Engineer: The target is a dihydroneopterin aldolase/epimerase domain-containing protein from Helicobacter: MEQITLHIENLTFEAIIGILECERLNPQKILVEAHITYTYQSEHYLDYVLISEIIRHHLQTKTYELLESALIDIIDDLKAQFNTITCITLCIKKPDILAPLVVGASVTKTF

The starting antibody Fv, numbered sequentially along each chain, is: VH: EVTLKESGPALVKPTQTLTLTCTFSGFSPSSSDSDIGWIRQPPGKALEWLANIWSQGQKDYNPSLKNRLTISKDTSKNQVVLTMTNMDPVDTATYYCARVRILAYDVWGQGTMVTVSS VL: DIQMTQSPSSLSASVGDRVTITCLASEDIGLGLAWYQQKPGKAPKLLIYAASRLQSGVPSRFSGSGSGTDYTLTISSLQPEDFATYYCQQLYGAPFTFGGGTKVEIK

This is the structural model for those sequences.
Amino acid sequence: MEQITLHIENLTFEAIIGILECERLNPQKILVEAHITYTYQSEHYLDYVLISEIIRHHLQTKTYELLESALIDIIDDLKAQFNTITCITLCIKKPDILAPLVVGASVTKTF
Amino acid sequence: EVTLKESGPALVKPTQTLTLTCTFSGFSPSSSDSDIGWIRQPPGKALEWLANIWSQGQKDYNPSLKNRLTISKDTSKNQVVLTMTNMDPVDTATYYCARVRILAYDVWGQGTMVTVSS
Amino acid sequence: DIQMTQSPSSLSASVGDRVTITCLASEDIGLGLAWYQQKPGKAPKLLIYAASRLQSGVPSRFSGSGSGTDYTLTISSLQPEDFATYYCQQLYGAPFTFGGGTKVEIK
């Protein structure tokens, strides 16, 4: 059985996220990166297109306030839905809100 | 094993408020497994989505019914509650609660029939 | 809001037939498309999630395809237990709208 890490990089779209009043009212561009390690067996692979869509769906539908809440919620959901996952690193950045400063947060969780 | 069960009145009079409760088991109320929605189906008609409450407390409502719907979660009781105000005979339907996972409602309750009539 | 146009509204078919049901979305919904089966007096049952992925316990004669705005549910060889009403639903973004349904009847 192999440990495979999926690379999801430069996942970019607009979302309502953040605590500032302007952030609550206006979508902003976000940059998402994920590295997902899982146990590969019997040709049962994890589909990175599906995982990317799940991440997008969370961020565009749940209108998170805190990046930390989004990171934790998404990581927990992915593990719950794909039980072969052994490690997730997820990073979300807001490149425009304090431009030219890029701010963001990341979490790495091992299972 | 994940299960959902709807409960509430079978008969409601016009103008009254309907309160439906979805009781769930087999998953944690604080996890994404507790992403719960309500769907209704008038007799012989198509499914109509009503509302969803997400694990972090965010809520979405059908915009044609938004001023009439309230969804909430009671994690201590493993319950999601839907309240619908100003009931009318056209609201007669079977009401389902269901869990959303992986871009779909994968577990459904058995449904509860609500008749709105004088 | 994203509108889902499902066709046909009903069809008649025989056991062994290949059956195709379509859903058109009013805008791009990517993978956010589910298919359900509903028998009279029962709750809907998930068949296909993420446009093309088969739910656990669903027979392999069911398949989903499509992307963007055009989606198809196919039953490759219709069985007696497949006579039911089928619904699509978009879960790309709220409100999570359903198609109007397709009733599959015995010929």
């Amino acid at each position: 059985m192999e440990q495979i890490t999926l690379h999801i990089e430069n996942l970019t779209f607009e979302a309502i996220i953040g605590i500032l009043e302007c952030e609550r009212l206006n979508p902003q561009k976000i940059l998402v990166e994920a590295h997902i390690t899982y146990t590969y067996q019997s040709e049962h692979y994890l589909d990175y297109v599906l995982i990317s869509e799940i991440i997008r769906h969370h961020l565009q539908t749940k209108t998170y306030e805190l990046l930390e809440s989004a990171l934790i919620d998404i990581i927990d959901d992915l593990k719950a839905q794909f039980n072969t996952i052994t490690c997730i690193t997820l990073c979300i950045k807001k490149p425009d809100i304090l431009a030219p400063l890029v701010v963001g947060a990341s979490v790495t969780k091992t299972f | 094993e994940v299960t959902l069960k709807e409960s509430g009145p079978a008969l409601v009079k016009p103008t009254q408020t309907l309160t439906l409760t979805c009781t769930f088991s087999g998953f944690s109320p604080s996890s994404s497994d507790s992403d719960i929605g309500w769907i209704r189906q008038p007799p012989g008609k198509a499914l109509e989505w009503l509302a969803n409450i997400w694990s972090q407390g965010q809520k979405d409502y059908n915009p044609s019914l938004k001023n009439r719907l309230t969804i909430s979660k009671d994690t201590s009781k493993n319950q999601v509650v839907l309240t619908m105000t100003n009931m009318d005979p056209v609201d007669t339907a079977t009401y389902y609660c269901a869990r959303v996972r992986i871009l779909a409602y994968d577990v459904w309750g058995q449904g509860t029939m609500v008749t709105v009539s004088s | 809001d994203i509108q889902m146009t499902q066709s046909p509204s009903s069809l008649s078919a025989s056991v062994g037939d290949r059956v195709t049901i379509t859903c058109l979305a009013s805008e791009d919904i990517g993978l956010g498309l589910a298919w359900y089966q509903q028998k009279p007096g029962k709750a809907p049952k998930l068949l296909i999630y993420a446009a093309s992925r088969l739910q656990s316990g669903v027979p392999s004669r069911f398949s989903g395809s499509g992307s963007g705005t055009d989606y198809t549910l196919t039953i490759s060889s219709l069985q007696p237990e497949d006579f039911a009403t089928y619904y699509c639903q978009q879960l790309y973004g709220a409100p999570f709208t359903f198609g109007g349904g397709t009733k599959v009847e015995i010929k």

Analyst: All structures and effects on binding here are computed predictions, not measurements.

Engineer: Heavy-chain S32, in CDR-H1, hydrogen-bonds to target D77. What does S32G do to binding?

Analyst: Predicted binding is about the same, so the starting design remains the current lead. Glycine has no hydroxyl and only grazes D77, which suggests that the bond contributes little.

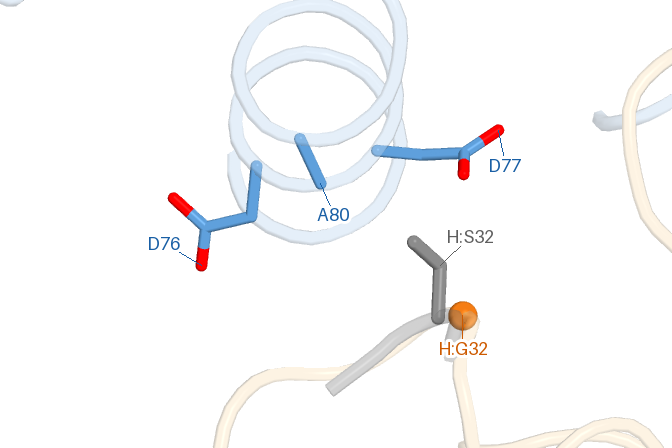
Heavy-chain S32G beside target D76, D77 and A80, with the old side chain gray, the new one orange and target residues blue. These views use one predicted model apiece and draw its polar contacts as dashes; the description keeps to bonds found in a majority of the models.

Engineer: Heavy-chain Q58, in CDR-H2, rests against target K62 and hydrogen-bonds to its backbone. Is Q58D a tighter or a looser binder?

Analyst: Far looser in the prediction, so glutamine stays. No reliable bound structure emerges, leaving no contacts to explain the loss.

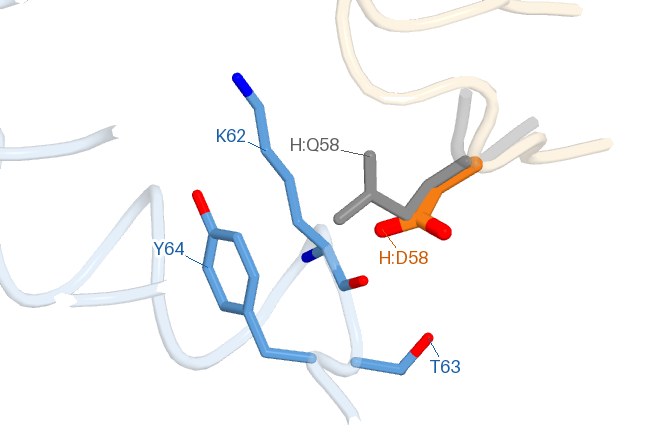
Heavy-chain Q58D with target K62, T63 and Y64.

Engineer: Light-chain G93, in CDR-L3, just brushes target T61. Would G93N impair recognition?

Analyst: No, modelled recognition holds steady, and the current lead stands. Asparagine makes only a glancing contact, now with target R56, so it seems to add little.

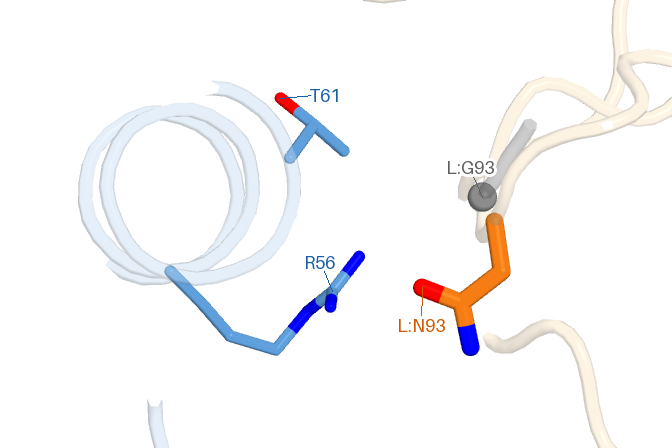
Light-chain G93N with target R56 and T61.

Engineer: Heavy-chain Q56, in CDR-H2, lies against target Y64. Will Q56R let the antibody engage more strongly?

Analyst: No, it is predicted to engage about as strongly, and this design is set aside. Arginine hydrogen-bonds to target S69 and contacts S69 and D73, but leaves Y64. The gains and the loss may cancel.

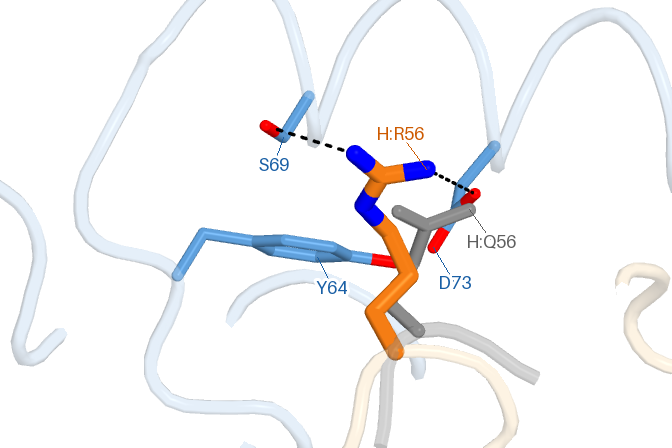
Heavy-chain Q56R with target Y64, S69 and D73.

Engineer: Light-chain R53, in CDR-L2, touches target L50. What follows from R53Y?

Analyst: Predicted binding becomes stronger, making this the current lead. Tyrosine keeps the L50 contact, lies against target D47 and hydrogen-bonds to it. Heavy-chain W54 also picks up target T61. A ring tipped with a hydroxyl plausibly suits a patch where leucine sits near an acidic group.

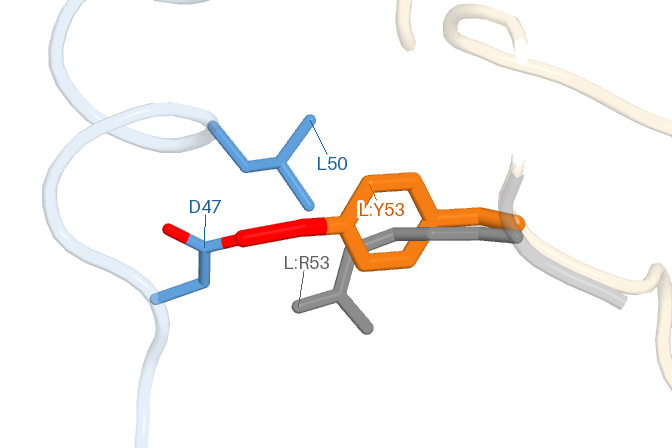
Light-chain R53Y with target D47 and L50.

Engineer: Heavy-chain W54, in CDR-H2, now contacts target H57, T61 and K62. Does W54E tighten or loosen binding?

Analyst: It is expected to loosen it greatly, so tryptophan stays. The antibody cannot be placed with confidence, but replacing a broad ring with a smaller, charged group probably removes important packing.

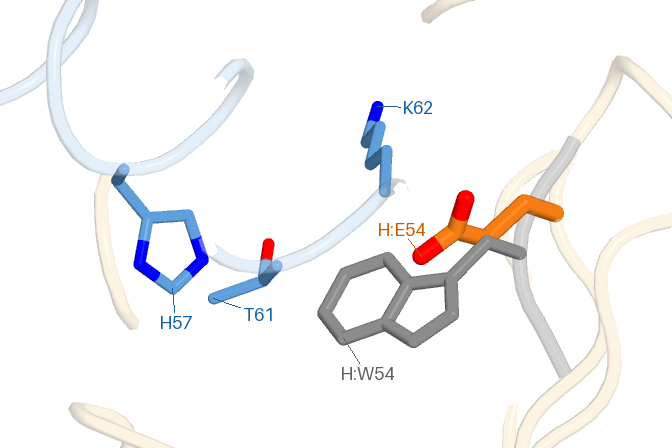
Heavy-chain W54E with target H57, T61 and K62.

Engineer: Heavy-chain L103, in CDR-H3, sits against target E53 and H57. Suppose I say L103P would impair recognition. True?

Analyst: Not true. Predicted recognition improves, and this becomes the current lead. Proline itself has no consistent target contact here. Heavy-chain I102 moves from target Q81 to H57 and H58, light-chain Y49 gains target L50, and heavy-chain W54 loses target H57. The benefit may come from how these neighbors settle.

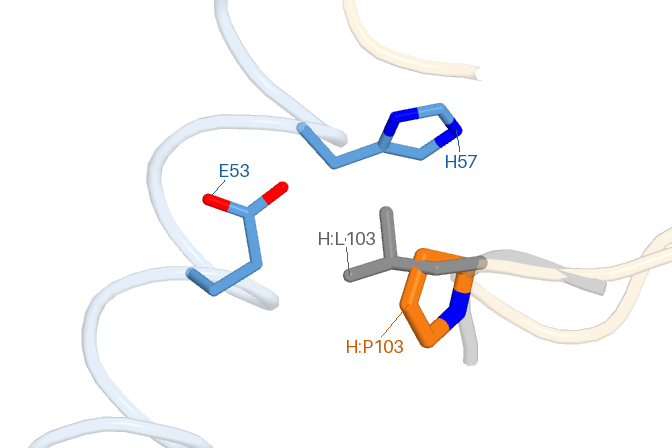
Heavy-chain L103P with target E53 and H57.

Engineer: Heavy-chain S31, in CDR-H1, hydrogen-bonds to target D73. Will S31Q strengthen engagement?

Analyst: No, computed binding is much the same, so serine stays. Glutamine gives up the bond and only skims target A80, so this bond also looks dispensable.

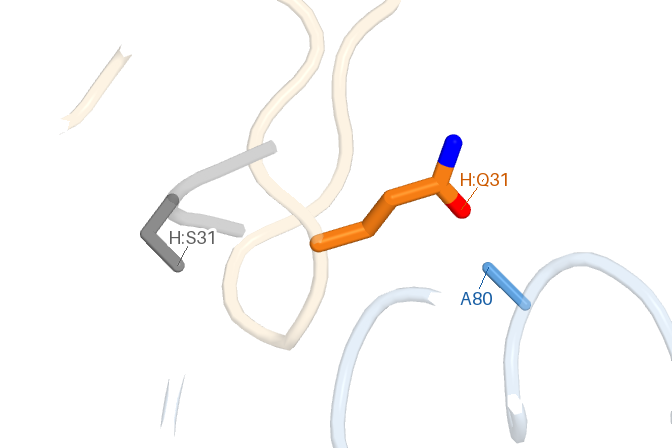
Heavy-chain S31Q near target A80, with the old binder laid onto the new pose.

Engineer: In the current lead, heavy-chain Q56 touches target Y64 and S69. What does Q56R do on this background?

Analyst: Predicted binding becomes stronger, and the substitution is carried forward. Arginine keeps both contacts and adds a salt bridge to target D73, although heavy-chain Q58 loses its hold on target K62. The same substitution was neutral before light-chain R53Y and heavy-chain L103P were present, so the altered background may position it better for charge pairing.

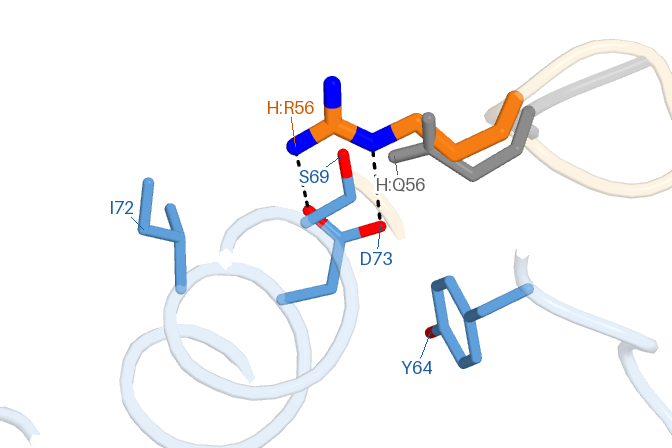
Heavy-chain Q56R with target Y64, S69, I72 and D73.

Engineer: Heavy-chain P103 now rests on target H57. Is the reversion P103L tighter or looser?

Analyst: Much looser, by prediction, so proline stays. Leucine still touches H57, while heavy-chain W54 regains that histidine and light-chain Y49 loses target L50. This reverses two shifts that accompanied proline, hinting that leucine disturbs its surroundings, though the contacts hardly explain so large a drop.

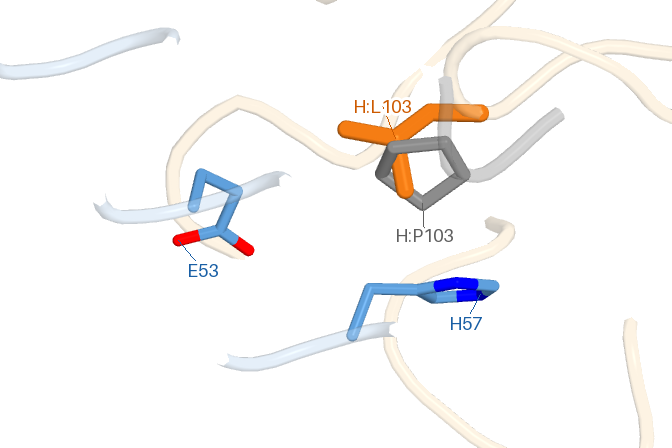
Heavy-chain P103L with target E53 and H57.

Engineer: Would heavy-chain P103Q, at that same contact with target H57, impair recognition?

Analyst: No, predicted recognition stays steady, and the current lead is unchanged. Glutamine keeps the H57 contact, and heavy-chain Q58 gains target T63. Proline's rigid ring therefore seems unnecessary. Leucine's branched, nonpolar side chain may simply fit poorly here.

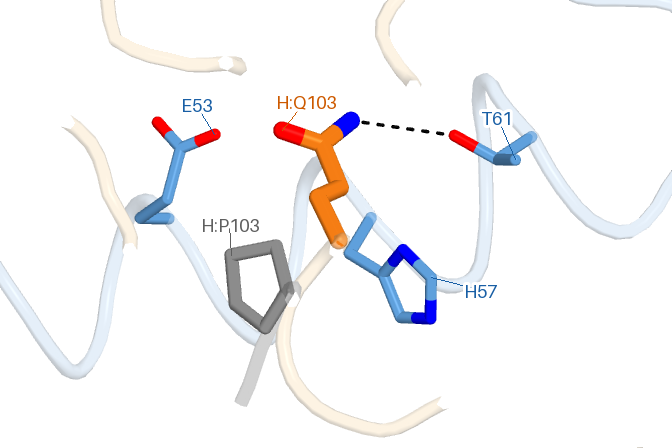
Heavy-chain P103Q with target E53, H57 and T61.

Engineer: Heavy-chain W54 currently leans on target K62. Will W54Y engage the target more strongly?

Analyst: No, about as strongly in the prediction, so tryptophan is retained. Tyrosine also lies against K62, heavy-chain Q58 regains its bond to that lysine's backbone, and light-chain L91 meets target H57. Given the result with glutamate, an aromatic face is probably what this position needs.

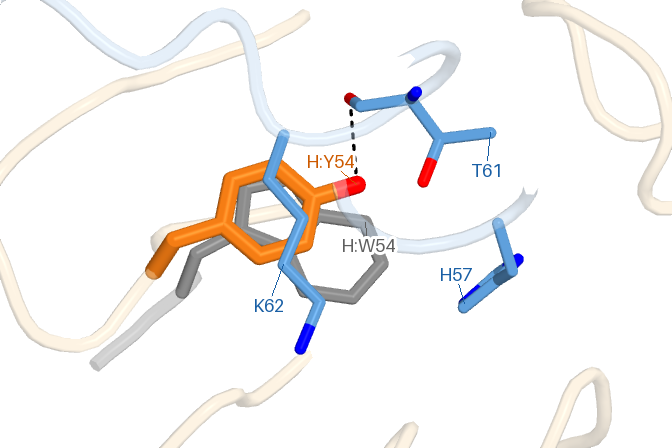
Heavy-chain W54Y with target H57, T61 and K62.

Engineer: Heavy-chain R56 contacts target Y64 and S69 and forms a salt bridge with D73. What is the consequence of R56N?

Analyst: Modelled binding becomes weaker, so arginine stays. Asparagine instead touches target K62 and bonds to its backbone. Heavy-chain Q58 adds contact with K62 and hydrogen bonds to target T63 and the T61 backbone. These apparently cannot replace arginine's reach and positive charge.

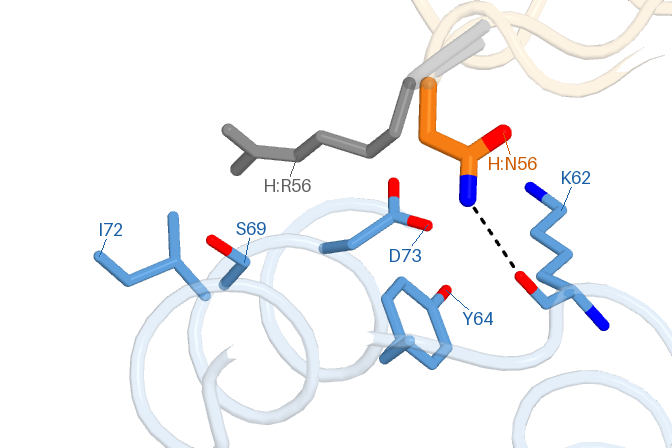
Heavy-chain R56N with target K62, Y64, S69 and D73.

Engineer: Light-chain G32, in CDR-L1, scarcely reaches target E53 and R56. Is G32M tighter or looser than the current lead?

Analyst: It is predicted to be looser, and glycine is kept. Methionine presses against target E53 and I54, and the antibody shifts. Some contacts form elsewhere, but heavy-chain R56 loses target S69 and the D73 salt bridge, and heavy-chain P103 loses target H57. The added bulk probably pushes the antibody out of a better arrangement.

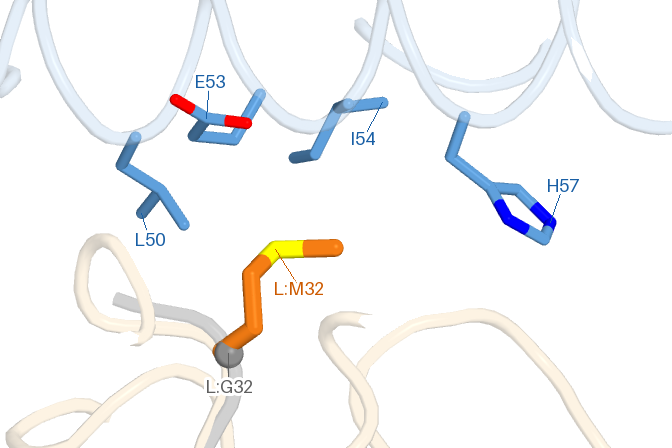
Light-chain G32M near target L50, E53, I54 and H57, with the old binder laid onto the new pose.

Engineer: In the current lead, heavy-chain I102, in CDR-H3, lies against target Q81. Is it true that I102S would impair recognition?

Analyst: No, recognition is predicted to improve, and this becomes the current lead. Serine sits against target H57 and hydrogen-bonds to H57, H58 and K62, while its backbone bonds to Q81. Elsewhere, heavy-chain W54 bonds to the target T61 backbone, heavy-chain Q58 meets target T63, and light-chain A50 meets target E53. A small hydroxyl side chain likely suits these polar surroundings better than a bulky hydrocarbon.

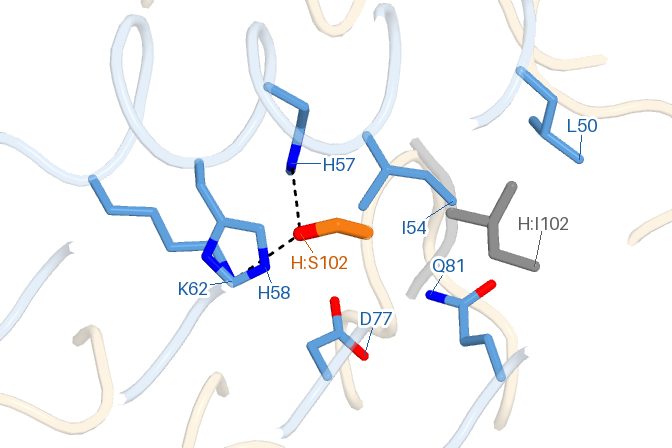
Heavy-chain I102S with target H57, H58, K62 and Q81.

Engineer: Heavy-chain D35, in CDR-H1, touches target K62 and forms a salt bridge with it. Will D35Q give stronger engagement?

Analyst: No, expected engagement is weaker, so aspartate stays. Glutamine still contacts K62 and hydrogen-bonds to it, and heavy-chain S55 gains a bond to target D73. Hydrogen bonds alone seem a poor exchange for the charge pair.

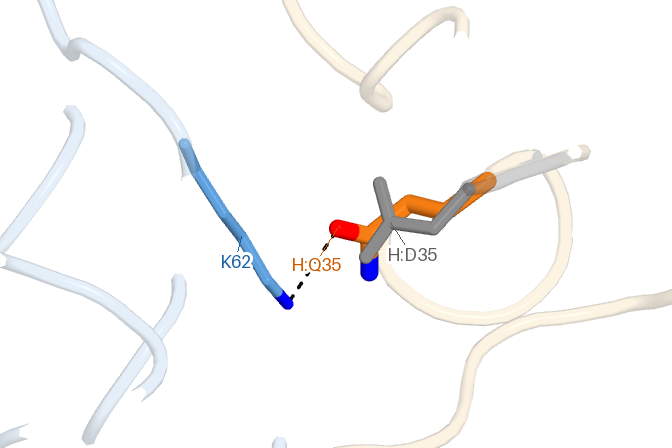
Heavy-chain D35Q with target K62.

Engineer: Which design comes out best overall?

Analyst: The one combining heavy-chain Q56R+I102S+L103P with light-chain R53Y. Its predicted binding is far better than the starting design's, and its interface is modelled with confidence. Its sequence is: VH: EVTLKESGPALVKPTQTLTLTCTFSGFSPSSSDSDIGWIRQPPGKALEWLANIWSRGQKDYNPSLKNRLTISKDTSKNQVVLTMTNMDPVDTATYYCARVRSPAYDVWGQGTMVTVSS VL: DIQMTQSPSSLSASVGDRVTITCLASEDIGLGLAWYQQKPGKAPKLLIYAASYLQSGVPSRFSGSGSGTDYTLTISSLQPEDFATYYCQQLYGAPFTFGGGTKVEIK

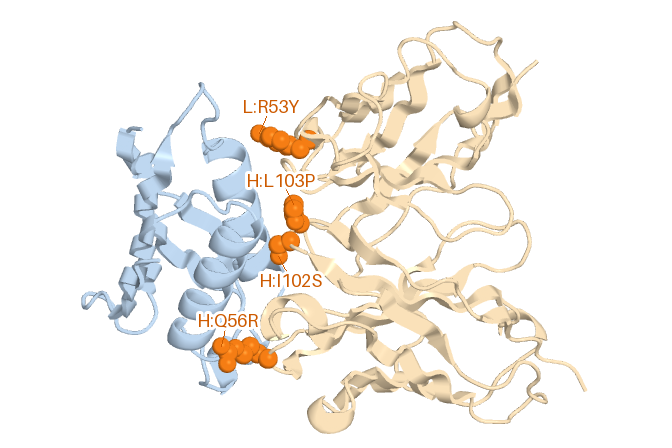
The whole final complex, with the target pale blue, the binder pale orange and side chains that differ from the start as orange spheres.

Engineer: What does this target want from a binder?

Analyst: The predictions favor surrounding target K62 with three heavy-chain residues: an acid at 35 for the salt bridge, an aromatic ring at 54, and a small polar serine at 102 that also bonds to target H57 and H58. Further out, they favor heavy-chain arginine at 56, provided it can pair with target D73, and light-chain tyrosine at 53 against target D47 and L50. Heavy-chain 103, beside target H57, accepts proline or glutamine.

On the heavy chain, they disfavor leucine at 103, a neutral amide at 35, the short asparagine at 56, and acids at 54 or 58, even with a target lysine nearby. They also favor keeping light-chain 32 small, since methionine there adds local contacts but displaces others across the interface.